A binder for this site on a RelE/ParE family toxin from Methanosarcinales had to cover exposed hydrophobic side chains while satisfying the charges and backbone groups scattered among them. All structures here were predicted, and every verdict on binding was computed from them rather than measured.

The target sequence: MTYRVVTTPRFEKETKVLFKKDPVLFNRFKKAATSIRDNPECGKPLRNVLKGYRRVHVGHFVLIYEIDGDNNIITLVSFTHHDKAY

The starting nanobody: QVKLEESGGGLVQAGGSLRLSCAASGSTVSDLDVGWFRQAPGKEREFVADIRGKDGSTYYADSVKGRFTIYRDNYKNTVYLQMNSLKPEDTAVYYCNASDGDTFLAYWGQGTQVTVSS

Structure prediction before any mutation:
């Protein structure tokens, strides 16, 4: 089963400049996103108001995503610095 | 870099048909995962249909299976959504979306309105 990775407007807004300015971080993100696509349950599930979301750490950032197993879609929801993510 | 231009929306009676087009530039559509999402007023954007990867595997939301067909023309670098047996519930702005499988960068069109009258 091949998962399609899509992004939200929030994720796109948070990352557009950041990934241009920091190629090392962008490469770490690409590796994390590849791992999520290949093994969607690799991230830590979140609870309470964020139930249904999962997280992984990418450097000092938190990547929050969700899985739509029915359509084989992974949505990258946000990419926020650890200090501001919670 | 990658740009998507949607066309083909409009007003149509229930039971009618429309074909949406998503013409890509700046990348080859067969190197991308390309599909359609839609958003009705006051609702979240929802998945409609996708054509993924070099093998061209297709995926459809349950609500459109059997009525909508996604396909691509690699010569025209365009992805099409054929919409048959349209219902008022299909009324929405339809957005083309493309994702790069290597960089995970995503690209969205500006949307095309589809209005299905009863």

Numbering runs sequentially along each chain, not by an antibody scheme. Every mutation was made in the nanobody, and each variant was built on and compared with the baseline, the best design so far.

The first variant combined R52D in CDR2 with N97D in CDR3. R52 had lain against target R4 and hydrogen-bonded to the backbone of target T2, N71 and N72, while N97 bonded to R4. Predicted binding was far weaker, and no reliable complex emerged. Aspartate cannot donate hydrogen bonds as these side chains can, which may have outweighed any attraction to R4.

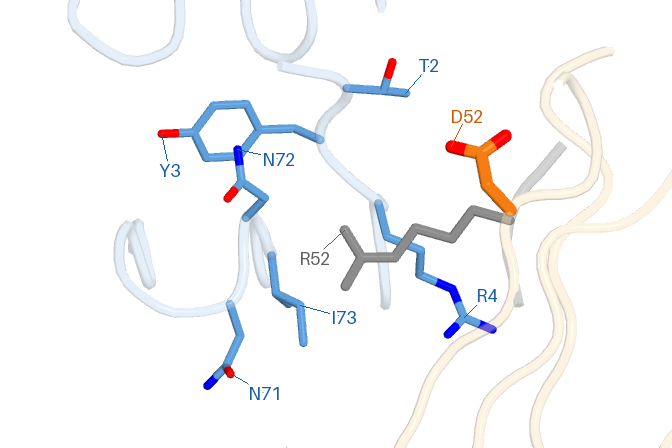
R52D overlaid on the baseline pose near target T2, R4, N71 and N72, with the old side chain gray, the new one orange and target residues blue. Each close-up shows one of several predicted models, with close polar atoms joined by dashes; some don't hold up in repeat predictions, and the text doesn't count them.

S99I and T103Q altered CDR3, where S99 had hydrogen-bonded to target R4 and the V5 backbone, and T103 had touched target F26. This variant was predicted to bind more weakly. I99 rested on target V5 and V6, and Q103 bonded to target K30, apparently a poor exchange for the original contacts.

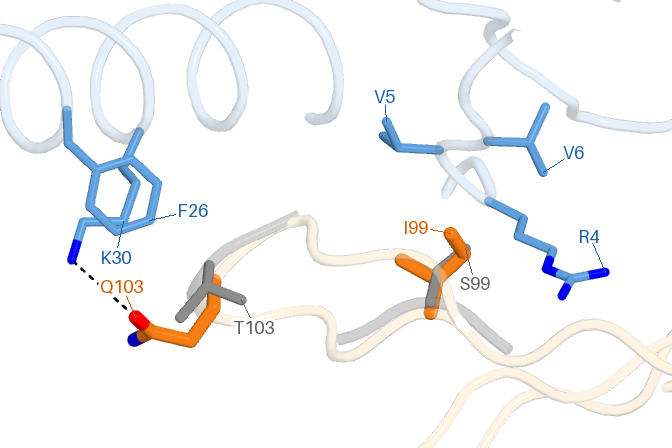
S99I and T103Q with target R4, V5, V6, F26 and K30.

F104L and L105F swapped two CDR3 neighbours. F104 had nestled among target V5, F29, K30, A33, T34 and R37, and L105 had met target F26. Predicted binding weakened. Although F105 reached target F19 and F26, L104 retained only A33, suggesting that leucine could not fill the space left by the ring.

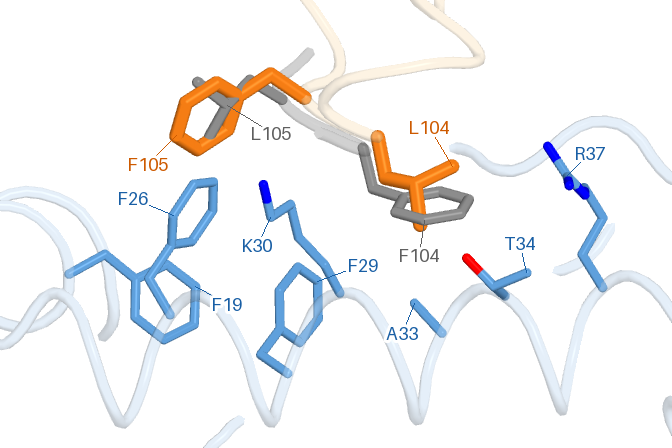
F104L and L105F with target F19, F26, F29 and A33.

S99E and G101D replaced the serine bonded to target R4 and V5 and a glycine whose backbone bonded to target R37. The pair was predicted to bind far more weakly and could not be placed with confidence. Despite the nearby arginines, burying carboxylates beside the target backbone was probably costly.

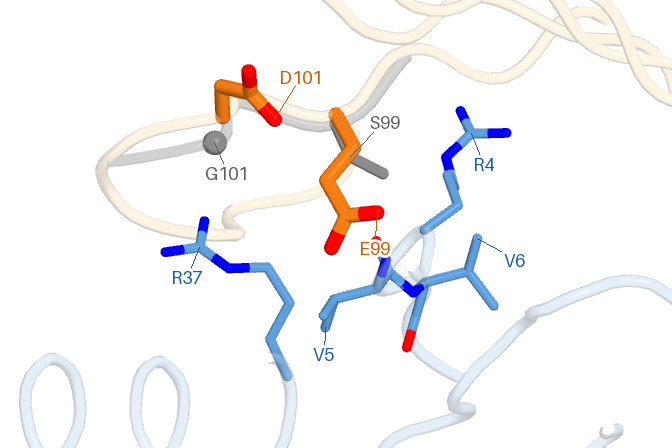
S99E and G101D overlaid on the baseline pose near target R4, V5 and R37.

S99D and G101E put the acids in the opposite order, at the same contacts with target R4, V5 and R37. Again predicted binding was far weaker, with no dependable pose. Side-chain length alone therefore seemed unlikely to be the problem.

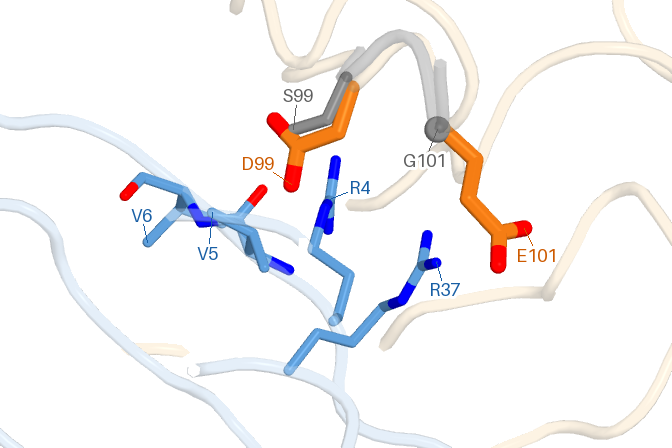
S99D and G101E overlaid on the baseline pose near target R4, V5 and R37.

D33W enlarged a CDR1 residue that touched target R4 and bonded to it through its backbone, while F104A removed the ring lying against the target helix around A33. The variant was predicted to bind far more weakly, and its placement was uncertain. Either crowding near R4 or a cavity at the helix could have been responsible.

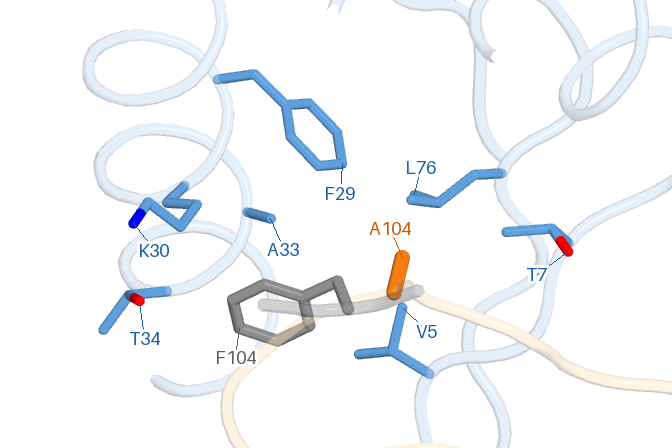
F104A overlaid on the baseline pose near target V5, F29, K30 and A33.

L32Y changed a CDR1 residue with no lasting target contact, and L105F changed the leucine on target F26. Predicted binding was essentially unchanged. Neither new ring engaged the target steadily. This tolerance of L105F hinted that F104L had been the costly half of the earlier swap.

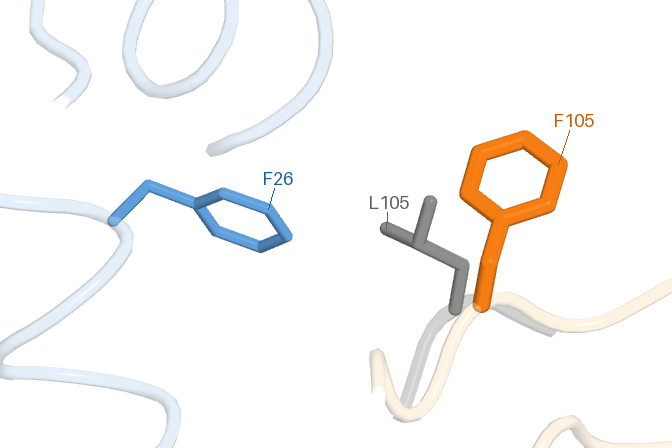
L105F with target F26.

D50E and R52K preserved both CDR2 charges. D50 had formed a salt bridge with target R4, beside the bonds from R52 to the target backbone. Binding was predicted to be far weaker, with no trustworthy pose. Reach and hydrogen-bond geometry probably mattered here as well as charge.

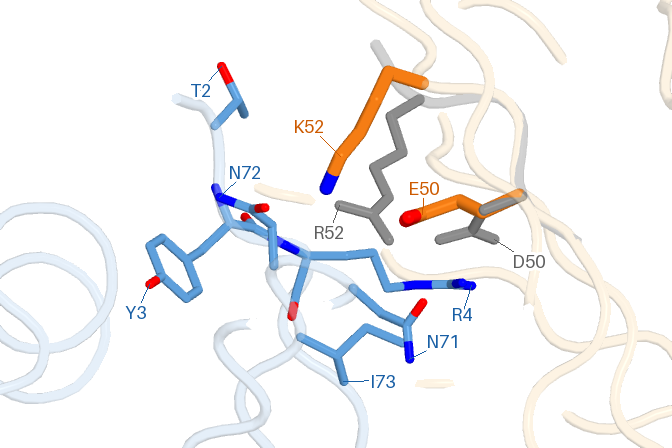
D50E and R52K overlaid on the baseline pose near target T2, R4 and N71.

G101W and L105R replaced the glycine bonded to target R37 and the leucine on target F26. This variant was predicted to bind more tightly and became the baseline. W101 spread across target Y3, R4, V5, A33, R37 and I74 and bonded to the Y3 backbone, while R105 formed a salt bridge with target E12. Added burial, charge pairing or both could have helped.

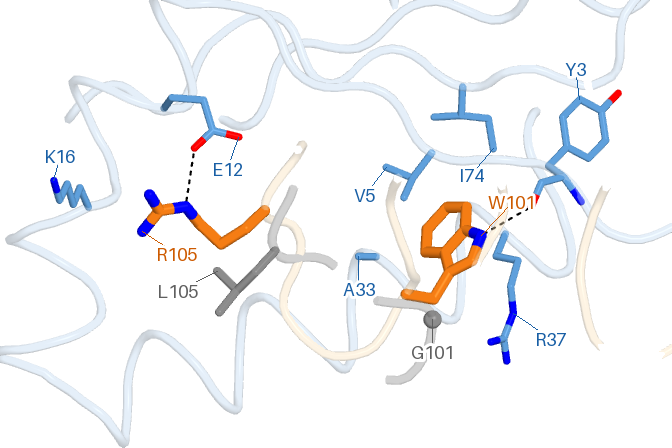
G101W and L105R with target Y3, V5, E12, R37 and I74.

R52D was next paired with D100F. R52 still lay against target R4 and bonded to the N71 and N72 backbone, whereas D100 in CDR3 only grazed target V5. Predicted binding was far weaker, and the complex was poorly defined. Both variants containing R52D had now fared badly, although neither isolated it.

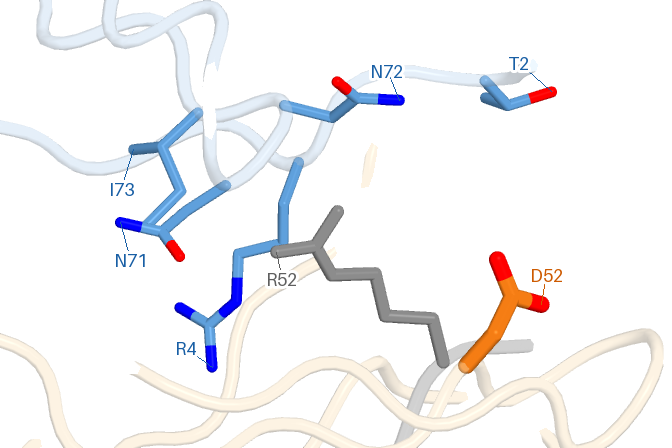
R52D overlaid on the baseline pose near target R4, N71 and N72.

L32Y, at the noncontacting CDR1 position, was combined with A106S in CDR3, where the alanine backbone had bonded to target E12. Tighter binding was predicted, and both mutations were carried forward. S106 kept that bond and added hydrogen bonds to target T7 through its backbone and hydroxyl, while Y32 made no steady contact. Pairing with the target strand was a plausible explanation, though neither mutation was tested alone.

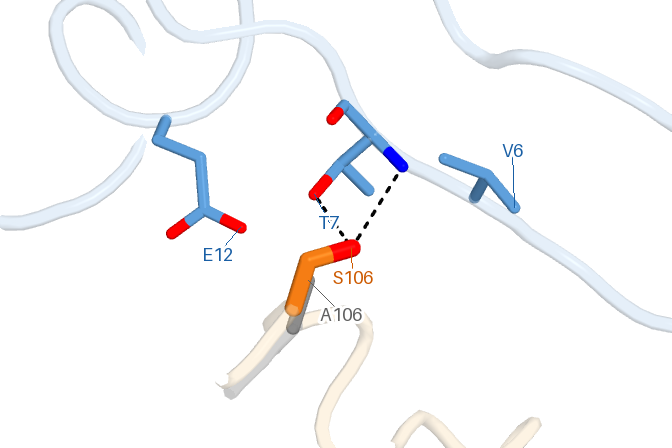
A106S with target V6, T7 and E12.

W101G and S106A restored two starting residues, removing the indole spread between target Y3 and R37 and the hydroxyl bonded to target T7. The result was predicted to bind far more weakly. G101 offered just a backbone bond to R37, and A106 scarcely reached target T7 and E12, so losses at both positions may have contributed.

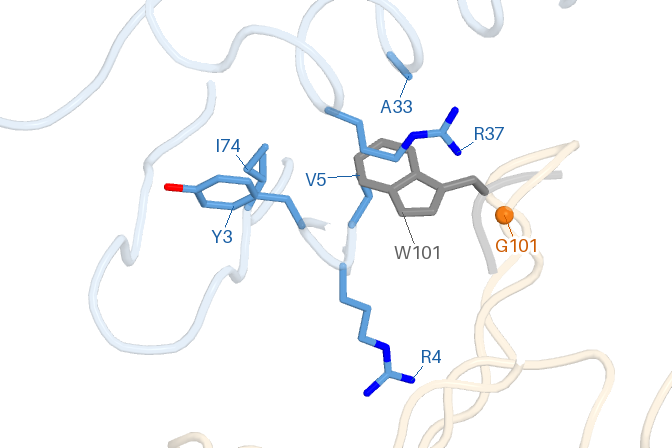
W101G with target Y3, R4, V5, A33, R37 and I74.

W101G and R105Y removed the same indole along with the arginine that engaged target E12 and T15. Predicted binding was again far weaker. G101 only brushed target R37, and Y105 lay against target F11, E12 and F19 and bonded to T15. The new aromatic contacts apparently could not make up for losing both the indole and the salt bridge.

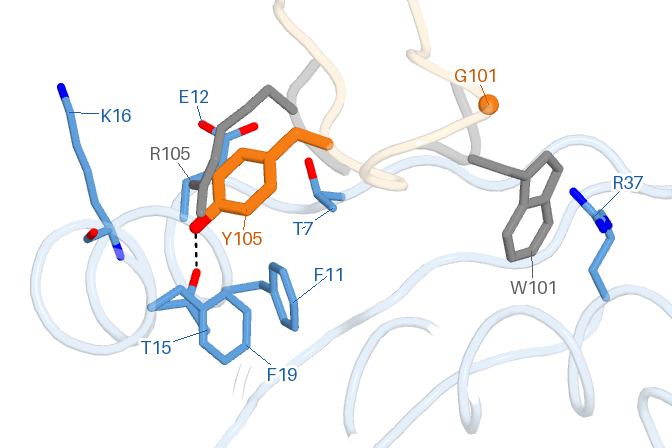
W101G and R105Y with target F11, E12, T15, F19 and R37.

D100Y and D102Y replaced two CDR3 acids, the first grazing target V5 and the second forming a salt bridge with target K30. This variant was predicted to bind far more weakly. Neither tyrosine found a substantial contact, and binder W101 lost its bond to target Y3. The missing charge pair or a disturbed loop could have explained the decline.

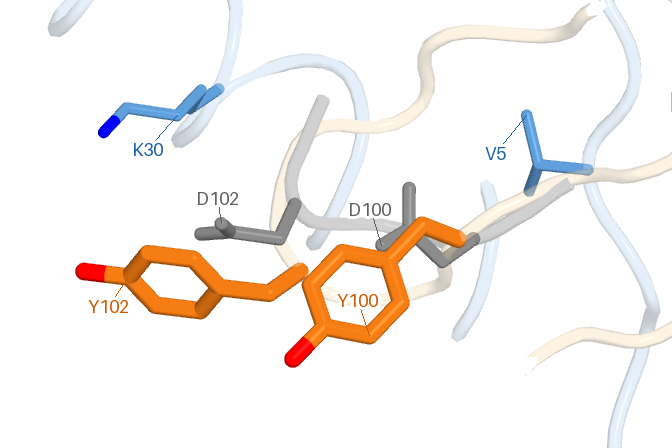
D100Y and D102Y with target V5 and K30.

G35N changed a CDR1 glycine at the fringe of target R4, and W101P replaced the tryptophan spanning target Y3, V5 and R37. The variant was predicted to bind more tightly and became the baseline. N35 only skimmed target R4 and V6, as P101 did target R37. The pose shifted, bringing binder F37, Y59 and T103 against target V6, R4 and F26 respectively, while binder D33 and N97 lost their backbone bonds to R4. The new residues' own contacts did not explain the gain, though proline may have stiffened the loop in a useful shape.

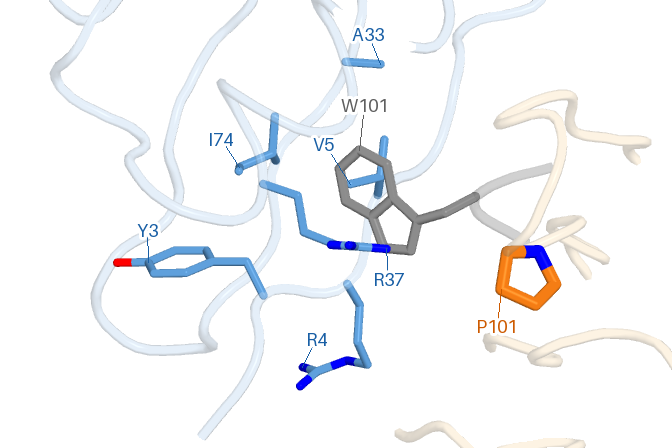
W101P with target Y3, R4, V5 and R37.

R52N and S99A altered two residues now bonded to the target backbone, at T2 and V5 respectively, with R52 also pressed against the like charge of target R4. Predicted binding stayed about the same, and the baseline was retained. N52 made no steady contact, and A99 lightly touched target V5 and V6. Relief of charge repulsion may have offset the lost bonds.

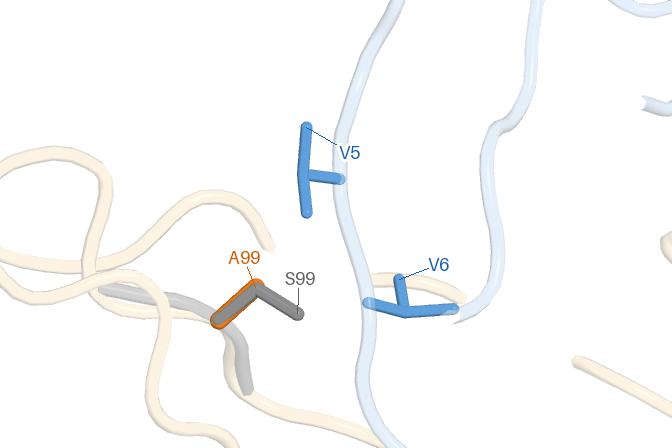
S99A with target V5 and V6.

T103E and S106A changed the threonine on target F26 and the serine bonded to target T7 and E12. Weaker binding was predicted. E103 kept F26 and gained a salt bridge with target K30, but A106 retained only its backbone bond to E12, and binder S99 lost its bond to target V5. The new charge pair apparently did not compensate for the lost bonds along the strand.

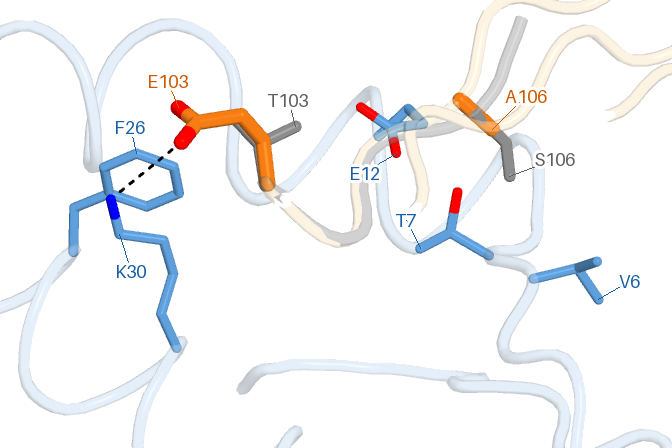
T103E and S106A with target T7, E12, F26 and K30.

The best design was thus the baseline established by G35N and W101P. Relative to the start it carried L32Y, G35N, G101P, L105R and A106S, and it was predicted to bind far more tightly, with a confidently modelled interface.

Its sequence: QVKLEESGGGLVQAGGSLRLSCAASGSTVSDYDVNWFRQAPGKEREFVADIRGKDGSTYYADSVKGRFTIYRDNYKNTVYLQMNSLKPEDTAVYYCNASDPDTFRSYWGQGTQVTVSS

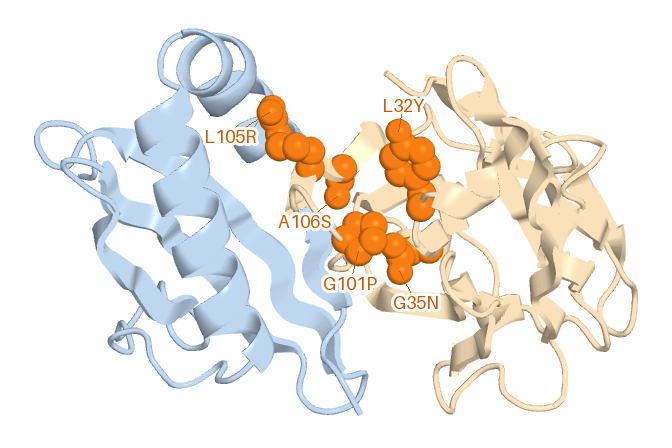
The final complex, with the target pale blue, the binder pale orange and side chains that differ from the start as orange spheres.

Against this target, the predictions favored a CDR3 with a large aromatic at 104 for the target helix around A33, an arginine at 105 for target E12 and a small hydroxyl side chain at 106 for target T7. Binder D50 paired with target R4, while binder aromatics F37, F47, Y59 and W108 covered target V6, I73, M1 and P9 respectively. Position 101 accommodated either a broadly packing tryptophan or a rigid proline, and in the final pose positions 52 and 99 tolerated asparagine and alanine.

The predictions disfavored variants that shrank F104, removed the hydroxyl at 106, replaced the acids at 100 and 102 with tyrosines, or changed the shapes of the charged pair at 50 and 52 together. They also disfavored new acids at 52, 97, 99 and 101, however close a target arginine lay. Because the mutations came in pairs, each preference at a single position remains an inference.